Client: A phenylalanine juts from a helix of my target, the PTS lactose/cellobiose transporter subunit IIA, and both chains of my antibody Fv gather around it.

The target sequence: MADQAGSVEELANPPYEAVSFQIISFAGTAKSCYLEAIECAKRGEDPNELIEQGDEAFRAASEAHHQALQMEAQGTLGCGLLLIHAETILISAETIKGLLPTIVELAER

The starting Fv: VH: QVQLVQSGAEVKKPGASVKVSCKAFGYTFTHHNIHWVRQAPGQGLEWVGWINPHEGMTNYAQKFQGRVTMTRDTSISTAYMELSRLRSDDTAVYYCARGHQRNRALDIWGQGTMVTVSS VL: DIQMTQSPSSVSASVGDRVTIACRASESIRKWLNWYQQRPGKAPQLLIYAASKLQSGVPSRFSGSGSGTDFTLTINSLQPEDFATYYCQQIYNAAYTFGGGTKLEIK

Folding the sequences together gives this model.
């Protein structure tokens, strides 16, 4: 069974690709949940279920980020724009998460 | 109402390509992913990949790398899946489905497009 | 890739029975698991997301449980319209792997 994966897919699939998609995907879900939680608070509705849902997604994104750190420590990660993009989405989600208590308090006044 | 409407059945010869369309109605097309899932006759569901319509970013199952291309046209809220170098074992119903951004579930499915590959 | 194993592959049961379908992941997926129902000749439909959350419009006789690697779908008081094939799906990693399916036949 001849497989071109060794030459073409290794070149097309950098080692950070899978972990980057994981971070982007879960951090994006976390952000979507947190932004909807803010909208719930603005409407006077309870945002807590959405915050918990966002926290679960953020935890998954953080686990993928930790996996990337382990790969870097082993010298197997590499770096490219996709990984950088993933880390920016993660930071964006983390920032919104950190501001949530304050934003919800302000929305409830 | 929220729905996904797919293009009609296709009959192709081995070695050809097929392009299936999936038009979204009733929601903001760029806010959720579109997944493609196929099902060979009498078989289970097989995930093909997803596209993020906002950025155009794609992720394909390893089995389809190099043969599948997913694109979209946001001006008409339509996603596309093109599968090349068709083989008889690509005969299947191909579904598009919305991957809801908040819960990652495939909550709205198209009606399916039968693709038959025969010599 | 995370492999998803469903059991049993088929089950026969009577109207009114309680049926349980199992799904096992090859590694922890925490609660990132969905259940789908596919009636003959139809597209799949979402039943349960996040392992246990019921999709809008799904009858309360359906429930999901589990986390980590072991998950179950339970149908209480089986109805004739529940004749279908059921699929679990992991959404924890990028591969979005489906289980092999469980065909439920109503006696």
């Amino acid at each position: 069974m001849a497989d071109q994966a060794g030459s073409v897919e290794e070149l097309a699939n950098p080692p950070y690709e899978a972990v980057s998609f994981q971070i982007i995907s879960f951090a994006g879900t976390a952000k979507s949940c947190y932004l909807e939680a803010i909208e719930c608070a603005k409407r006077g509705e309870d945002p807590n279920e959405l915050i918990e849902q966002g926290d679960e997604a953020f935890r998954a994104a953080s686990e993928a980020h930790h996996q990337a750190l382990q790969m870097e420590a082993q010298g197997t990660l590499g770096c490219g724009l996709l990984l950088i993009h993933a880390e920016t989405i993660l930071i964006s989600a983390e920032t919104i998460k950190g501001l949530l208590p304050t934003i919800v308090e302000l929305a409830e006044r | 109402q929220v729905q996904l409407v797919q293009s009609g059945a296709e009959v192709k010869k081995p070695g050809a390509s097929v392009k299936v369309s999936c038009k979204a109605f009733g929601y903001t097309f760029t806010h959720h992913n579109i997944h493609w899932v196929r099902q060979a006759p009498g078989q289970g569901l097989e995930w093909v990949g997803w596209i993020n319509p906002h950025e155009g970013m794609t992720n394909y199952a390893q089995k389809f790398q190099g043969r599948v291309t997913m694109t979209r046209d946001t001006s008409i809220s339509t996603a596309y899946m093109e599968l090349s170098r068709l083989r008889s074992d690509d005969t299947a119903v191909y579904y598009c489905a919305r991957g809801h951004q908040r819960n990652r579930a495939l909550d709205i499915w198209g009606q399916g497009t039968m693709v038959t590959v025969s010599s | 890739d995370i492999q998803m194993t469903q059991s049993p592959s088929s089950v026969s049961a009577s109207v009114g029975d309680r049926v349980t379908i199992a799904c096992r992941a090859s590694e922890s997926i925490r609660k990132w698991l969905n259940w789908y129902q596919q009636r003959p000749g139809k597209a799949p439909q979402l039943l349960i997301y996040a392992a246990s959350k019921l999709q809008s419009g799904v009858p309360s006789r359906f429930s999901g449980s589990g986390s980590g690697t072991d998950f179950t779908l339970t149908i209480n008081s089986l109805q004739p319209e529940d004749f279908a094939t059921y699929y679990c799906q992991q959404i924890y990693n990028a591969a979005y792997t489906f289980g092999g399916g469980t065909k439920l036949e109503i006696k």

Consultant: That is target F26. The contacts, structures and binding effects here all come from calculation rather than experiment. Target residues go unprefixed, while H: and L: mark the binder's heavy and light chains, each numbered sequentially rather than by an antibody scheme. Every trial is compared with the parent, the best design so far.

Client: The first trial pairs H:R104F with L:W32Y. What do the original residues touch?

Consultant: H:R104, in CDR-H3, hydrogen-bonds to S25 and lies against F26 and T29. L:W32, in CDR-L1, rests on F26, E56 and A57. The result is a large predicted loss, with no reliable placement of the Fv. Both edits alter the surroundings of F26, so neither can be blamed alone.

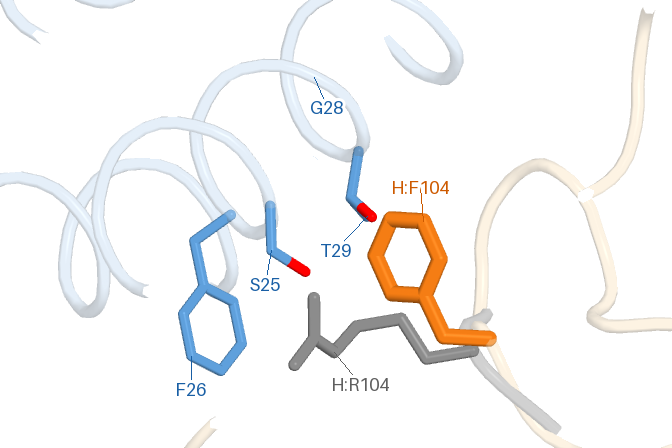
H:R104F beside target S25, F26 and T29, with the old side chain gray, the new one orange and target residues blue. Each close-up shows one of several predicted models, with close polar atoms joined by dashes; the discussion ignores those that don't recur across predictions.

Client: What about H:R104F with H:N59M?

Consultant: H:N59, in CDR-H2, contacts F21, while H:R104 holds S25. The calculation strongly disfavors this pair, and no dependable complex emerges. The shared edit casts suspicion on phenylalanine at H:104, whose rigid ring may fit poorly against the helix.

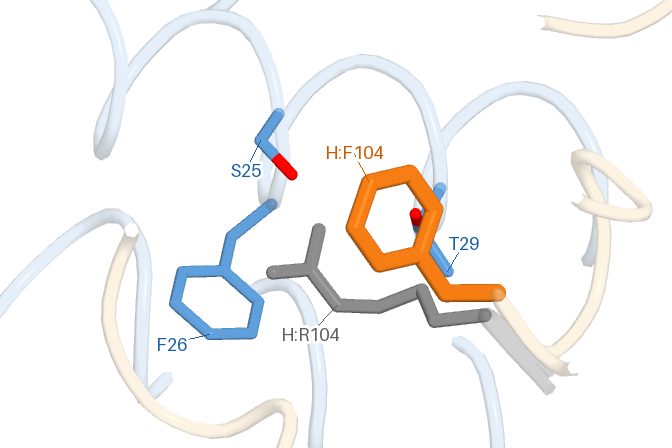
H:R104F with target S25, F26 and T29.

Client: And L:R30Q together with L:W32R?

Consultant: L:R30, also in CDR-L1, forms salt bridges with E56 and E63 and leans on the like-charged R59. L:W32 covers F26. This variant is predicted to bind far worse, and its position is unresolved. Swapping a broad ring for a flexible, charged chain could spoil the packing, though the edits are not separated.

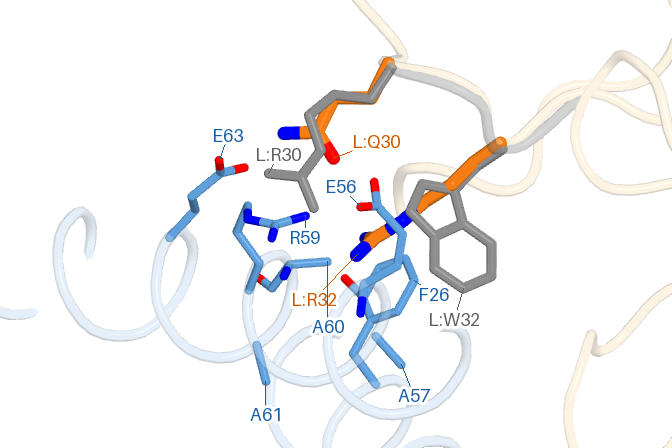
L:R30Q and L:W32R near target F26, E56, R59 and E63.

Client: How does L:R30Y fare with L:Y92F?

Consultant: L:Y92, in CDR-L3, sits against F26 and hydrogen-bonds to E63, a partner of L:R30, while its backbone bonds to Q22. Predicted binding is about the same, so the parent stays. L:Y30 only grazes E63, and L:F92 keeps Q22 and F26 but loses the E63 bond. A salt bridge appears between L:K31 and E56, while that between L:K53 and E49 disappears. The lost polar contacts seem dispensable, or L:K31 compensates.

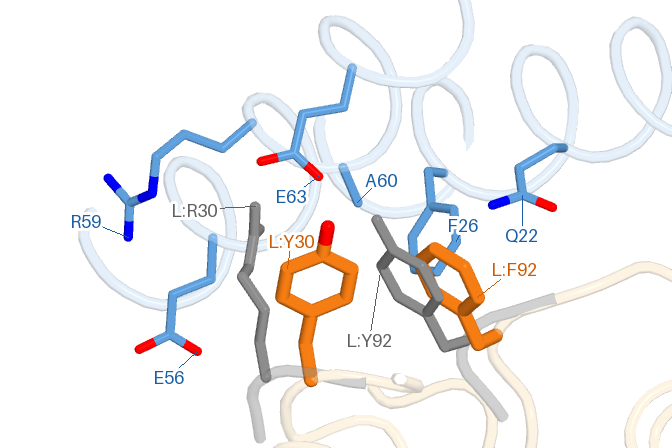
L:R30Y and L:Y92F among target Q22, F26, E56 and E63.

Client: What happens with H:N103H and H:R104Y in CDR-H3?

Consultant: H:N103 just brushes Q53, and H:R104 engages S25, F26 and T29. The modelled interface deteriorates sharply, leaving no trustworthy contacts to inspect. A ring at H:104 is again a plausible cause, although the histidine may also disturb the loop.

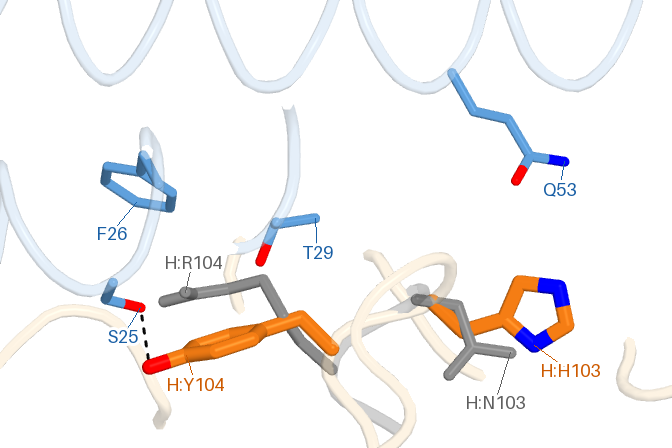
H:N103H and H:R104Y beside target S25, F26, T29 and Q53.

Client: Take L:R30E on its own.

Consultant: This reverses the charge of the arginine that bridges to E56 and E63. It is heavily disfavored by the calculation, with no settled binding mode. Since tyrosine is tolerated there alongside L:Y92F, repulsion from those glutamates is a likelier reason than the missing salt bridges.

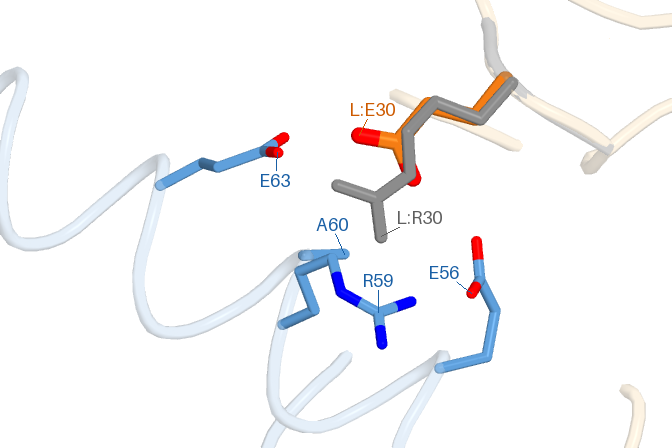
L:R30E facing target E56, R59 and E63.

Client: And L:W32K alone?

Consultant: The tryptophan spreads across F26, E56 and A57. Lysine brings a large predicted loss, and the Fv cannot be placed with confidence. This isolates L:32 as a sensitive position. A positive charge near E56 apparently cannot replace a wide, flat packing surface.

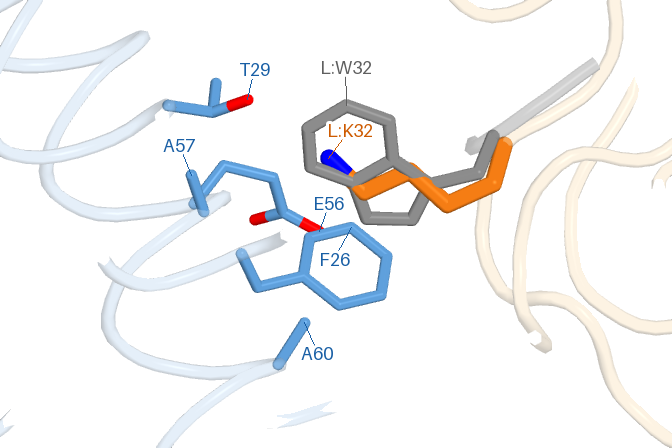
L:W32K next to target F26, E56 and A57.

Client: What does H:Q101Y do?

Consultant: H:Q101, in CDR-H3, nestles against G28 and S32, with a backbone hydrogen bond to T29. The tyrosine variant is predicted to bind much worse, and its geometry is uncertain. Glycine and serine let a loop approach a helix closely, perhaps too closely for a bulky ring.

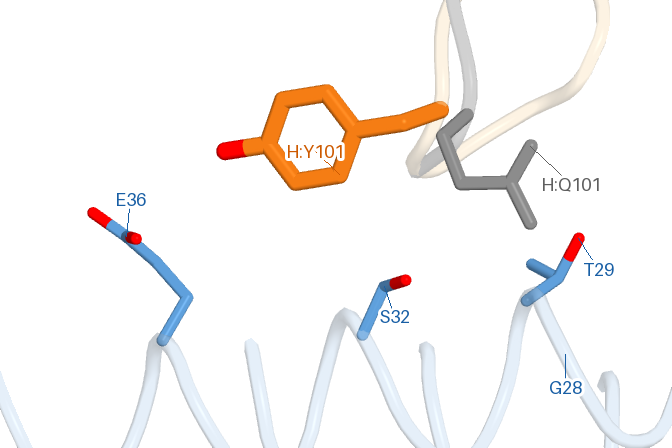
H:Q101Y alongside target G28, T29 and S32.

Client: Suppose H:R104Y comes with L:R30S.

Consultant: That replaces the heavy-chain arginine at S25 and F26 and the light-chain one at E56 and E63. The predicted loss is large, with no credible docking. Every variant with a ring at H:104 fares badly whatever accompanies it, which suggests a shape problem. The starting design remains the parent.

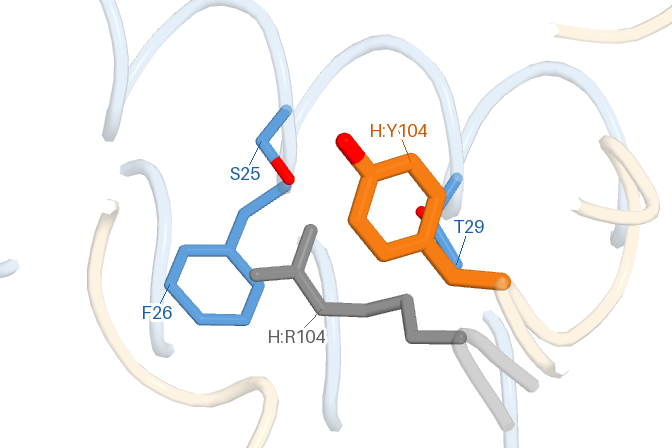
H:R104Y against target S25, F26 and T29.

Client: How about H:N59I?

Consultant: The asparagine presents a polar amide to F21. With isoleucine the modelled interface improves, and this variant becomes the parent. H:I59 touches the same residue, so the benefit probably comes from a nonpolar side chain better matched to the phenyl ring.

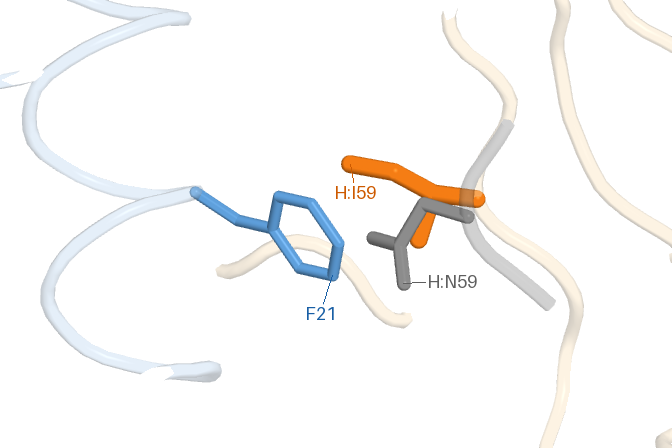
H:N59I beside target F21.

Client: From that parent, what about H:I59M with H:R104L?

Consultant: H:I59 rests on F21. H:R104 here hydrogen-bonds to S25 and T29 and packs against F26 and T29. The pair gives a predicted gain, and both edits carry forward. H:M59 stays on F21, and H:L104 lies against S25 and F26 without the hydrogen bonds. H:W50 also picks up contact with F21, and L:W32 with A60.

Neither edit earns sole credit. However, this design differs from the second trial's only in having leucine instead of phenylalanine at H:104. That spot appears to accept a compact aliphatic group much more readily than a ring.

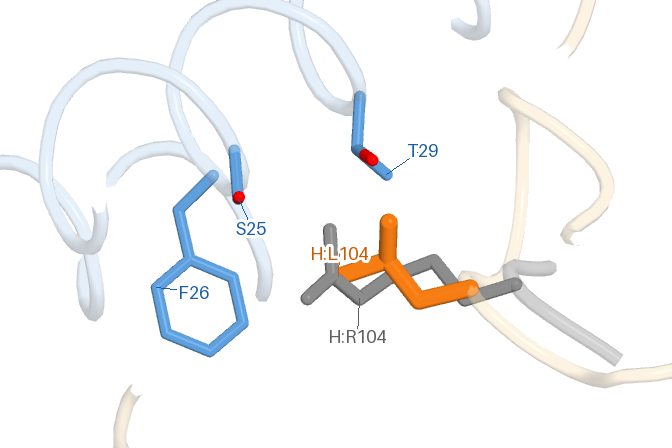
H:R104L with target S25, F26 and T29.

Client: What comes of H:R102E plus L:Y92L?

Consultant: H:R102, in CDR-H3, stretches along S32, C33 and E36, with a backbone hydrogen bond to Q53. L:Y92 meets Q22, F26 and E63. The calculation strongly disfavors the combination. The Fv shifts, and H:E102 merely skims T29 and S32, while L:L92 retains Q22 and F26 but not E63. Repulsion from E36 is a reasonable guess, though losing the L:92 ring may contribute.

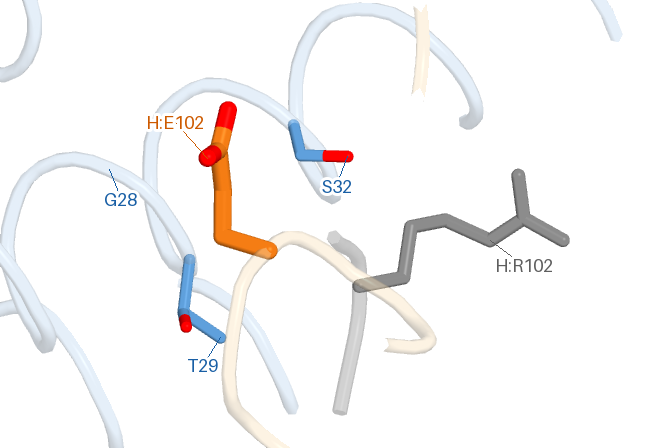
H:R102E near target G28, T29 and S32.

Client: And H:M57I with L:I91S?

Consultant: H:M57, in CDR-H2, lies across F21, I24 and H85, whereas L:I91, in CDR-L3, hardly reaches F26. This variant is predicted to bind better and becomes the parent. H:I57 only brushes F21, L82 and H85, and L:S91 stays at the fringe of F26. L:A94 gains packing with F21 and a backbone hydrogen bond to Q22, while L:W32 leaves A60. The edited residues' own contacts don't explain the gain; CDR-L3 may simply settle more comfortably.

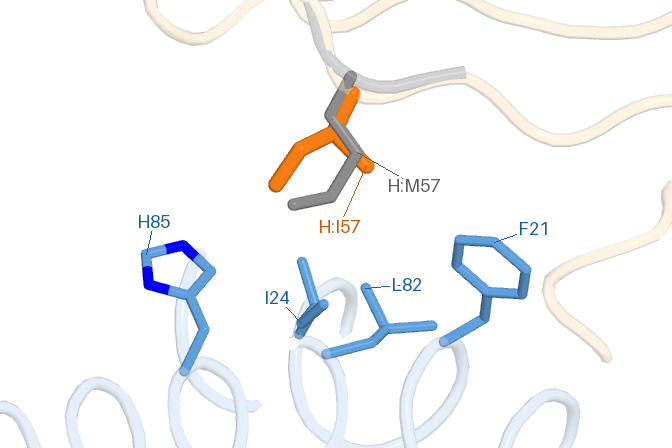
H:M57I among target F21, I24, L82 and H85.

Client: How do H:M59Y and L:S91V compare?

Consultant: The methionine sits on F21, and the serine scarcely meets F26. Together the edits bring a predicted loss, so neither is kept. H:Y59 still contacts F21, and L:V91 remains marginal. H:I57 gains packing against F21, but the L:A94 backbone bond to Q22 is lost. That may account for the decline, and either edit could be responsible.

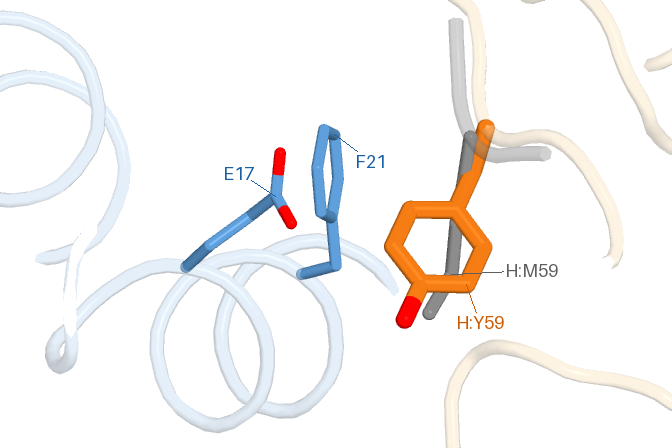
H:M59Y beside target E17 and F21.

Client: What about L:R30A alone?

Consultant: The arginine still pairs with E56 and E63, close to R59. Predicted binding is essentially unchanged, and the parent is retained. L:A30 makes no persistent target contact, so those salt bridges seem to add little overall, perhaps because they are exposed to solvent and offset by repulsion from R59.

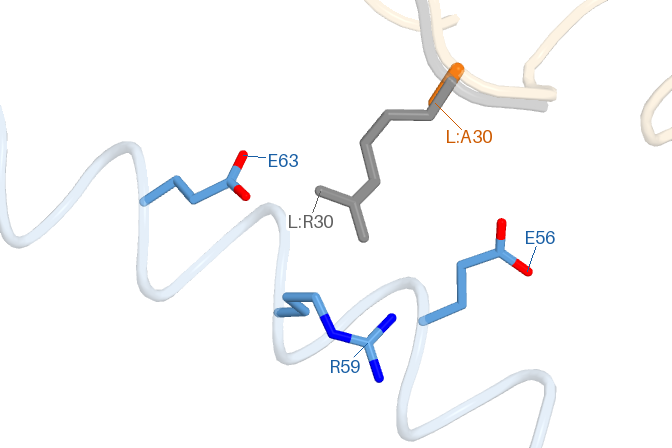
L:R30A facing target E56, R59 and E63.

Client: Which design comes out best overall?

Consultant: The one from the thirteenth trial, carrying H:M57I, H:N59M, H:R104L and L:I91S relative to the start. It is predicted to bind far better than the starting Fv, with a confidently modelled interface.

Its sequence: VH: QVQLVQSGAEVKKPGASVKVSCKAFGYTFTHHNIHWVRQAPGQGLEWVGWINPHEGITMYAQKFQGRVTMTRDTSISTAYMELSRLRSDDTAVYYCARGHQRNLALDIWGQGTMVTVSS VL: DIQMTQSPSSVSASVGDRVTIACRASESIRKWLNWYQQRPGKAPQLLIYAASKLQSGVPSRFSGSGSGTDFTLTINSLQPEDFATYYCQQSYNAAYTFGGGTKLEIK

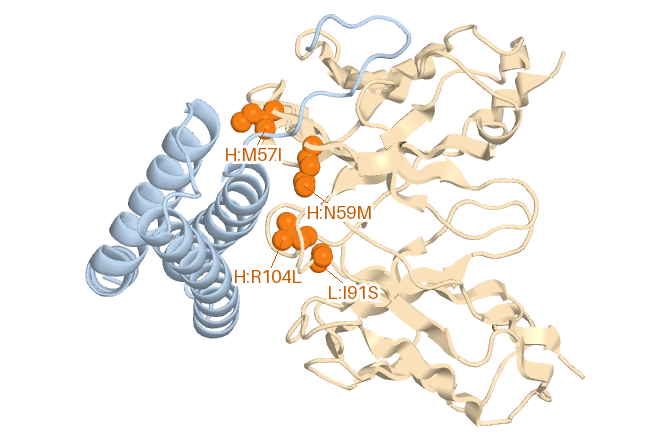
The whole final complex, with the target pale blue, the binder pale orange and side chains that differ from the start as orange spheres.

Client: So what does this target want from a binder?

Consultant: The predictions favor nonpolar cover for F21 and F26. Around F26, that means tryptophan at L:32, leucine rather than a ring at H:104, and tyrosine at L:92, where phenylalanine also seems acceptable. Around F21, it means an aliphatic side chain such as methionine or isoleucine at H:59, beside H:W50 and L:A94. Isoleucine at H:57 and serine at L:91 are favored as a pair.

Polar contacts frame this patch in the best model. L:Y92 and L:A94 make backbone bonds to Q22, H:Q101 fits against G28, T29 and S32, and H:R102 forms a salt bridge with E36. H:E55 bonds to H85 and L:K53 to E49 and Q53, though no edit tests either. L:30 can be positive or neutral.

The calculations argue against glutamate at L:30, lysine at L:32 and tyrosine at H:101. They also warn against aromatics at H:104 and, on the weaker evidence of a paired edit, glutamate at H:102.